Replacements in a nanobody directed at the amidase effector Tae4

The target is Tae4, a type VI secretion system amidase effector from the Telluria group.

Target sequence: MRPPLLTVMMHYPNRIKREDLYADIGWNDLVDNKAYNDTCAIRMSYGLLMAGVSLPGARMKAKAGVLKGRYMEPGQARLSNILRQQWGAPEVYKGEHAARNGIGLRTGVVSFFRIGGGHGGHIDLVVHKPGGRFQDCARVCFWDSETIWFWPLT

Starting nanobody, numbered sequentially along the chain: QVQLVESGGGLVQAGGSLRLSCAASGYGSSILDIGWFRQAPGKEREGVAAMITSLNITLYADSVKGRFTISRDKGKNTVYLQMDSLKPEDTATYYCAAYVLFSNGKLFFQWGQGTQVTVSS

Modelled complex:
Amino acid sequence: MRPPLLTVMMHYPNRIKREDLYADIGWNDLVDNKAYNDTCAIRMSYGLLMAGVSLPGARMKAKAGVLKGRYMEPGQARLSNILRQQWGAPEVYKGEHAARNGIGLRTGVVSFFRIGGGHGGHIDLVVHKPGGRFQDCARVCFWDSETIWFWPLT
Amino acid sequence: QVQLVESGGGLVQAGGSLRLSCAASGYGSSILDIGWFRQAPGKEREGVAAMITSLNITLYADSVKGRFTISRDKGKNTVYLQMDSLKPEDTATYYCAAYVLFSNGKLFFQWGQGTQVTVSS
Repeated sequence: MRPPLLTVMMHYPNRIKREDLYADIGWNDLVDNKAYNDTCAIRMSYGLLMAGVSLPGARMKAKAGVLKGRYMEPGQARLSNILRQQWGAPEVYKGEHAARNGIGLRTGVVSFFRIGGGHGGHIDLVVHKPGGRFQDCARVCFWDSETIWFWPLT
Repeated sequence: QVQLVESGGGLVQAGGSLRLSCAASGYGSSILDIGWFRQAPGKEREGVAAMITSLNITLYADSVKGRFTISRDKGKNTVYLQMDSLKPEDTATYYCAAYVLFSNGKLFFQWGQGTQVTVSS
């Protein structure tokens, strides 16, 4: 069952500094660990868990804060597959043109695979900022990705 | 911690208007998001309107778009919900809520105690 966009956005830690986020969930030991520099999937896990979405198979336990004992997923691709299980198949787009046209003015969860043809990924919320004609993301979009998954949230 | 107190609820006829207020006190310097939720008897709590301060975005549930307006007092932690064209299905307890980051890195989501809105047909 998909949560409303408003509920996820209210809980989504889109602008909290990495060290503050990790302090809240009891992961101070990971702040200097470069393998955990990318926080996108943890931020999405946080917002989704707070919005009542279960993340079966998530690998890392929050050790402190309101989510203590809950499991969060640090990997963008793995989190995307958890959501595929929870919400069903995403809309799948190959490249920027297809994704922008397909998503249109809708909002929801977006997952970017192979950013710039590389090995990077990113998961975020697609939102409408004031004055924008095109989709924007709560933190950052990577429309130059090879494959883009989208789940609408209303 | 932040303390949230709602006011302005009451009984109103369908088509009428109410203005809810939420006073937030004792908060730290990093209130990220603030908004309104509602819960009718036997239903789950749902988000109604929110101000996502970090993005300068205002969000509304589809059921209230065009009828409700969220606003915030400049320099104050008072949030308002102007509710126009009220319908019986808007009957619920309305809660204000805030998502707060404290200077020690703690995050929490604080609920107010709620104010009752009843819309008669």

All structures and binding effects described here, however plausible, are computed rather than measured.

1. Phe109→Tyr, in the binder's CDR3, is expected to reduce affinity. Phenylalanine rests against the target's helical Met10 and His11. Tyrosine keeps both, reaches target Met50 and hydrogen-bonds to His11, but binder Ile57, Leu101 and Leu107 lose contact with target Lys129, Ile16 and Tyr46, respectively. Accommodating the hydroxyl may cost more in packing than the bond returns.

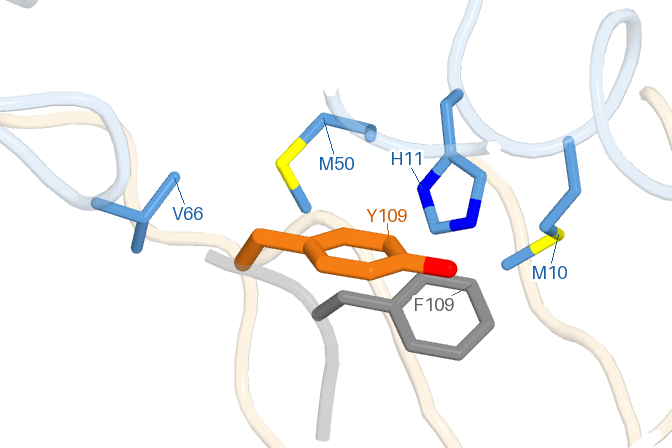
Phe109→Tyr beside target Met10, His11, Met50 and Val66, with the old side chain gray, the new one orange and target residues blue. Dashes in these pictures mark polar contacts in a single prediction; the description keeps to bonds found in a majority of the models.

2. With Phe109→Leu, the modelled interface is about as good as before. The smaller side chain only grazes target Met10 and His11, and binder Asp33 and Ile52 also lose Met10. Binder Leu32 shifts from target Ile16 to Arg15, with which Asp33 now forms a salt bridge. These gains may offset the looser fit. The starting design remains the current lead.

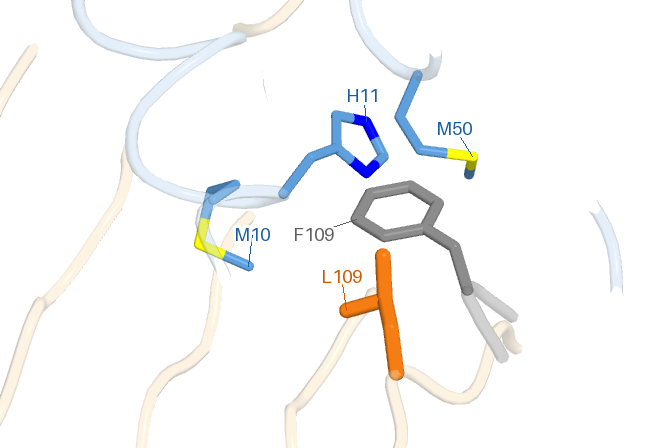
Phe109→Leu with target Met10, His11 and Met50.

3. Leu55→Lys, in CDR2, is expected to hurt badly. Leucine lies against Ala138 in a target loop, whereas lysine forms a salt bridge with target Asp136 and a hydrogen bond to the Cys137 backbone. The binder shifts, and its Ala50 loses target Leu6 while Asp33 and Ile52 lose Met10. The new polar bonds appear to be poor compensation for that nonpolar packing.

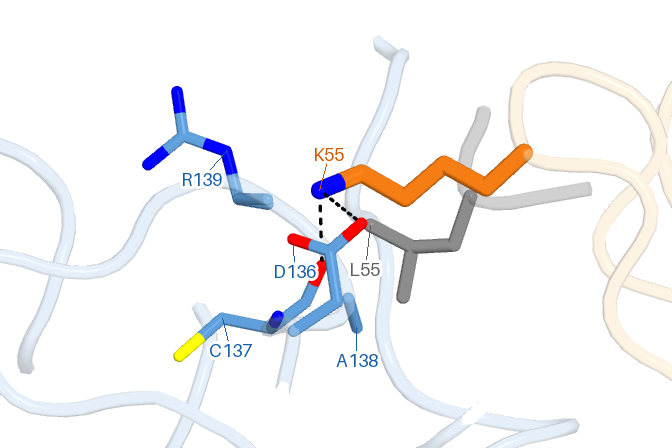
Leu55→Lys, with the old binder laid onto the new pose, near target Asp136, Cys137, Ala138 and Arg139.

4. The modelled interface deteriorates with Ala97→Ser, at the base of CDR3. Both residues make only marginal contact with target Met10, but binder Ala50 loses its contact with that methionine. A hydroxyl may be unwelcome so near a nonpolar patch, though the contacts offer little explanation.

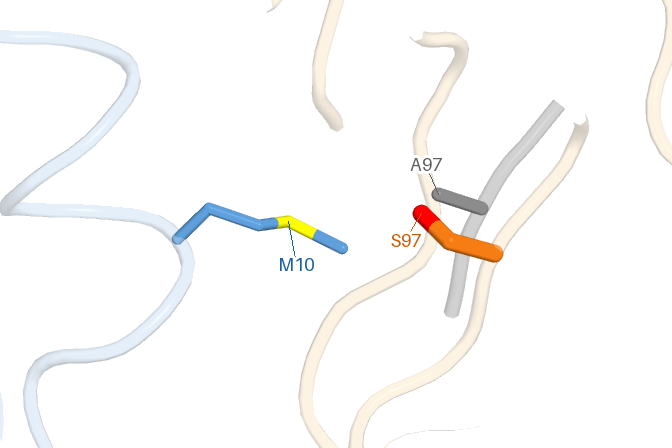
Ala97→Ser and target Met10.

5. Leu107→Asn, in CDR3, is expected to leave affinity roughly unchanged. Leucine touches target Ile16, Asp24 and Tyr46, and its backbone hydrogen-bonds to Asp24. Asparagine merely brushes Ile16 and Asp24, and binder Leu32 and Leu101 also lose Ile16, while Ile57 gains target His128. The contacts do not explain why so much loss is tolerated, and leucine stays.

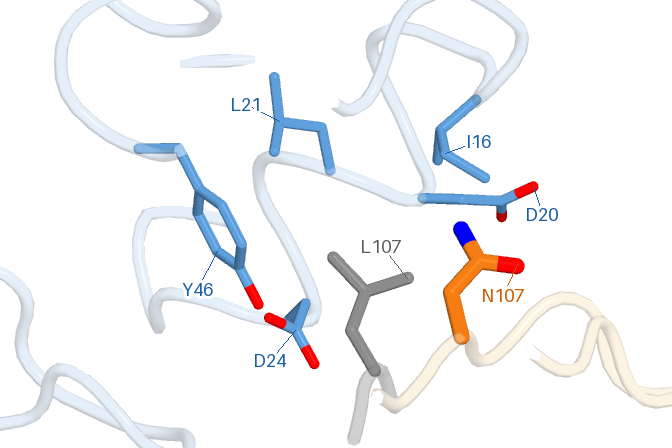
Leu107→Asn among target Ile16, Asp20, Leu21, Asp24 and Tyr46.

6. Ile52→Lys, in CDR2, is expected to reduce affinity. Isoleucine sits against target Met9 and Met10. Lysine keeps Met9 and hydrogen-bonds to Asn14 and the backbones of Met9 and Tyr12, but gives up Met10. Binder Leu32 and Leu101 also lose target Ile16. A long, charged side chain probably suits this enclosed site poorly, even when it finds polar partners.

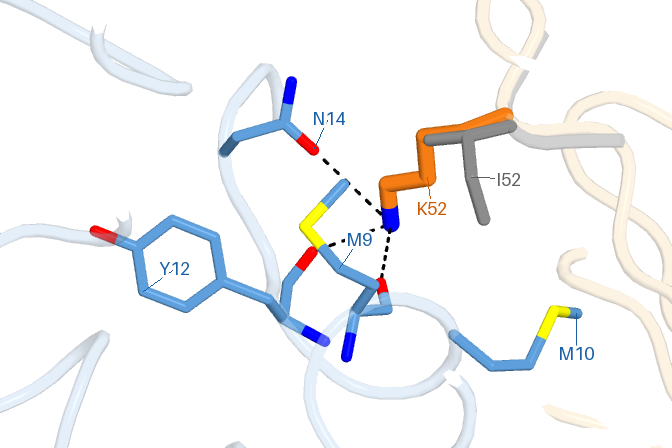
Ile52→Lys with target Met9, Met10, Tyr12 and Asn14.

7. Ile57→Leu, also in CDR2, makes little difference to the modelled interface. Isoleucine contacts Val127 and Lys129 in a target loop, and leucine retains only Val127. Elsewhere, some packing against target Ile16 and Met10 disappears, while binder Leu59 gains target Leu5 and binder Lys106 forms a salt bridge with target Asp20. The changes seem to balance, and isoleucine is kept.

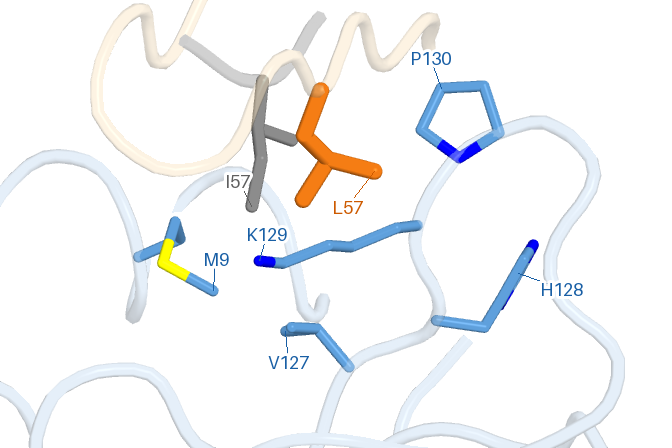
Ile57→Leu near target Met9, Val127, His128, Lys129 and Pro130.

8. Asp33→Asn, in CDR1, is expected to enhance affinity. Aspartate touches target Met10 without bonding to it. Asparagine preserves that contact and hydrogen-bonds to the backbone of Met9 and Met10, although binder Leu101 loses target Ile16. Carbonyls near the end of a helix often lack partners, and an amide can donate hydrogen bonds to them where a carboxylate cannot. This likely explains the gain, and the variant becomes the current lead.

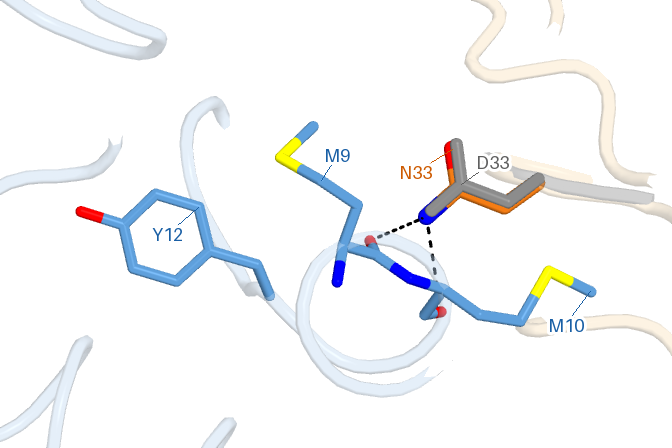
Asp33→Asn beside target Met9, Met10 and Tyr12.

9. With Ile52→Arg, the modelled interface deteriorates sharply. Isoleucine lies against target Met9 and Met10, but the arginine variant cannot be placed reliably on the target, so its contacts cannot be interpreted. Together with the lysine trial, this suggests that position 52 has little tolerance for a long, positive side chain.

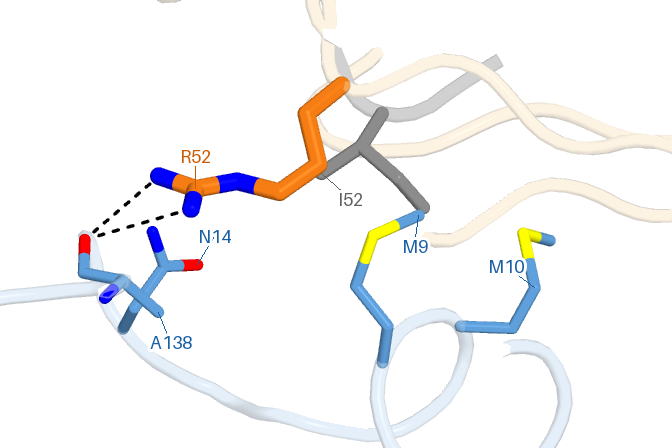
Ile52→Arg with target Met9, Met10, Asn14 and Ala138.

10. Leu59→Arg, in CDR2, is expected to reduce affinity greatly. Leucine covers the target's helical Leu6 and Met9. Arginine keeps Leu6, adds Leu5 and hydrogen-bonds to the backbone of the terminal Thr154, but leaves Met9. Binder Tyr99 also loses a contact with target Ile16. Putting a charge on this hydrophobic helix face probably costs far more than a bond to the chain end recovers.

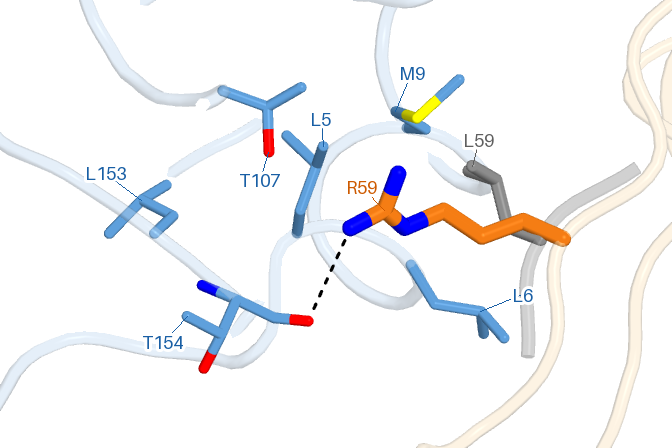
Leu59→Arg among target Leu5, Leu6, Met9, Thr107, Leu153 and Thr154.

11. The modelled interface improves with Leu101→Gln, in CDR3. In the current lead, leucine only skims target Asp20, to which it can offer no polar group. Glutamine hydrogen-bonds to this helical aspartate, though binder Tyr99 loses target Ile16. Matching an acid with a donor, at a position that was contributing little packing, plausibly accounts for the benefit. Gln101 joins Asn33 in the current lead.

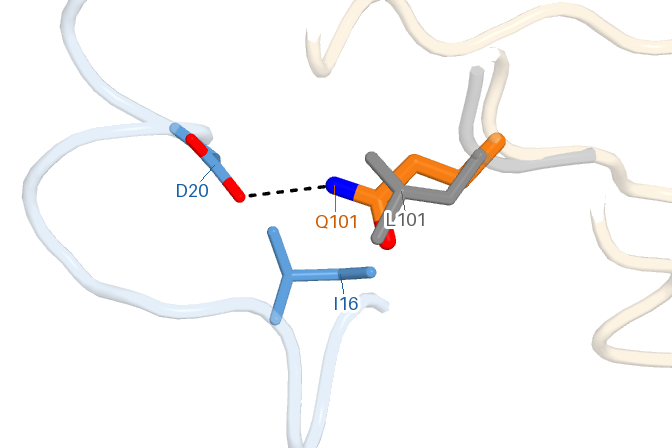
Leu101→Gln with target Ile16 and Asp20.

12. Lys106→Arg, in CDR3, is expected neither to help nor to hurt appreciably. Lysine makes glancing contact with target Asp24, and arginine does the same with Asp24 and Gly65. Neither forms a salt bridge here, so exchanging one positive group for another seems to matter little. Lysine is retained.

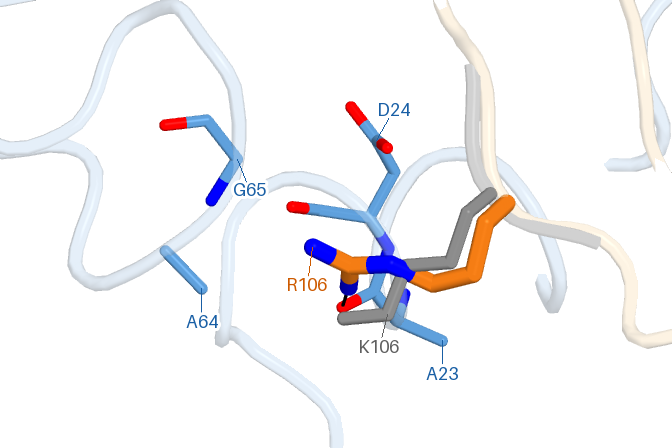
Lys106→Arg near target Ala23, Asp24, Ala64 and Gly65.

13. After Asn56→Phe, in CDR2, predicted affinity is much the same. Asparagine scarcely reaches target Pro130, whereas phenylalanine settles against it. Aromatic rings often pair well with proline, but this contact may be too exposed to add much. The replacement is not carried forward.

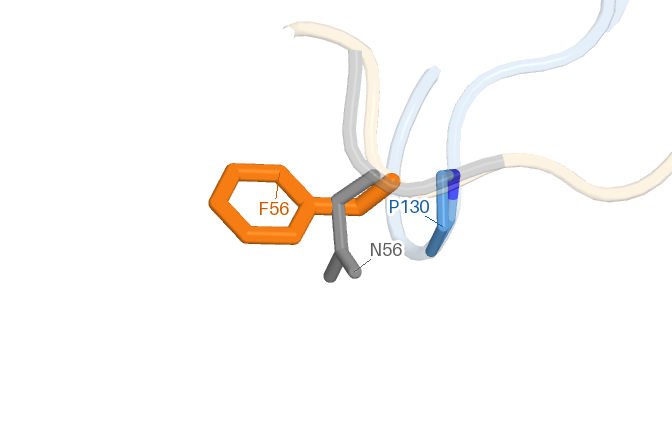
Asn56→Phe and target Pro130.

14. Tyr99→Phe, in CDR3, is expected to help. Tyrosine contacts target His11 and Tyr46, but in the current lead it lacks the hydrogen bond to the His11 backbone that it made in the starting design. Phenylalanine keeps both contacts and adds Met10 and Pro13. Binder Leu55 also gains target Lys129, and Gln101 gains Ile16. Removing an unpaired hydroxyl may let the ring seat more fully. Phe99 is added to the current lead.

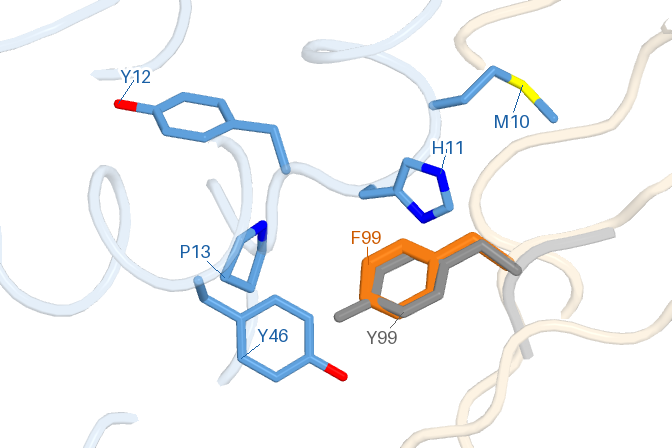
Tyr99→Phe among target Met10, His11, Tyr12, Pro13 and Tyr46.

15. Ser30→Gly, in CDR1, leaves the modelled interface essentially unchanged. Neither residue makes a consistent contact with the target, and any added loop flexibility has no evident effect. Serine stays.

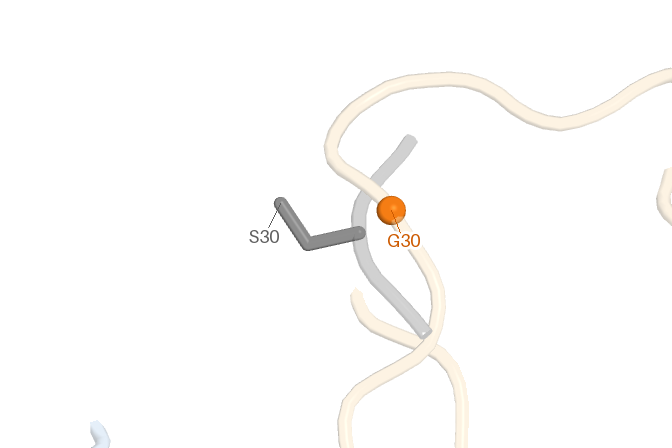
Ser30→Gly, with no target residue close enough to be drawn.

16. Asn33→Asp, which restores the original CDR1 residue, is expected to reduce affinity. Aspartate still touches target Met10, but the hydrogen bonds to the Met9 and Met10 backbone disappear, and binder Leu55 loses target Lys129. This mirrors trial 8 and supports the inference that the amide donor matters, even with Gln101 and Phe99 present. Asparagine is kept.

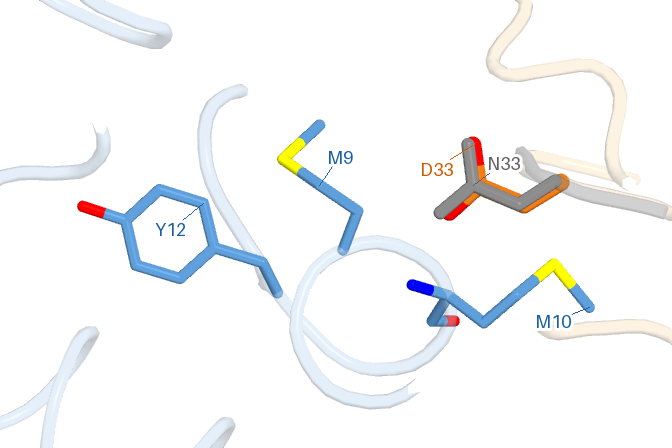
Asn33→Asp beside target Met9, Met10 and Tyr12.

17. Leu55→Ile, in CDR2, is expected to have little effect on affinity. Both isomers lie against target Lys129 and Ala138, although binder Ile57 loses target Pro130 in the variant. Set beside the lysine trial, this suggests that nonpolar character matters more here than the position of the branch. The current lead keeps leucine.

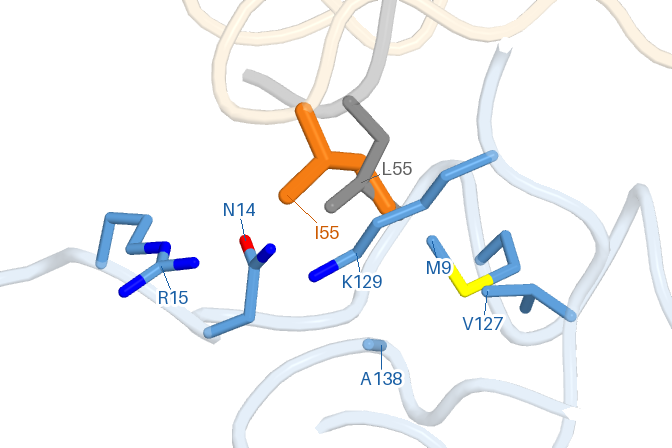
Leu55→Ile with target Met9, Asn14, Arg15, Val127, Lys129 and Ala138.

The best design overall carries Asp33→Asn/Tyr99→Phe/Leu101→Gln. Its interface is modelled with confidence, and it is predicted to be far better than the starting design.

Final nanobody: QVQLVESGGGLVQAGGSLRLSCAASGYGSSILNIGWFRQAPGKEREGVAAMITSLNITLYADSVKGRFTISRDKGKNTVYLQMDSLKPEDTATYYCAAFVQFSNGKLFFQWGQGTQVTVSS

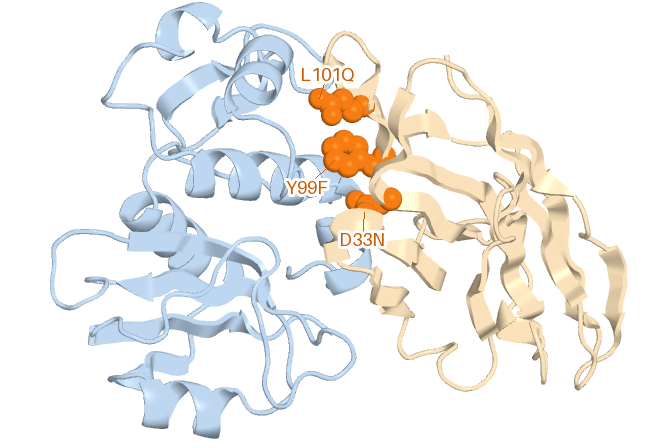
The whole final complex, with the target pale blue, the binder pale orange and the side chains that differ from the start as orange spheres.

The predictions favor a largely nonpolar surface over the target helix bearing Leu6, Met9, Met10 and His11. Binder Phe37, Ala50, Ile52, Leu59, Phe99 and Phe109 supply it, with Phe99 extending to target Pro13 and Tyr46. Aliphatic side chains suit positions 52 and 59, and phenylalanine is preferred to tyrosine at both 99 and 109, although leucine is tolerated at 109. Beside this patch, either leucine or isoleucine serves at binder positions 55 and 57, against the target loops carrying Val127 and Ala138.

The favored polar replacements are neutral amides with a partner in reach: binder Asn33 for the backbone of target Met9 and Met10, and binder Gln101 for target Asp20. Binder Ser54 also bonds to target Asn14, and Leu107 to Asp24 through its backbone, though Ser54 was never varied and asparagine was tolerated at 107. The replacements tried at binder positions 30, 56 and 106 make little difference.

The predictions argue against positive side chains at binder positions 52, 55 and 59, aspartate at 33, and added hydroxyls at 97 and 109. On this target, a new hydrogen bond or salt bridge is generally not expected to pay for itself when it displaces established hydrophobic packing.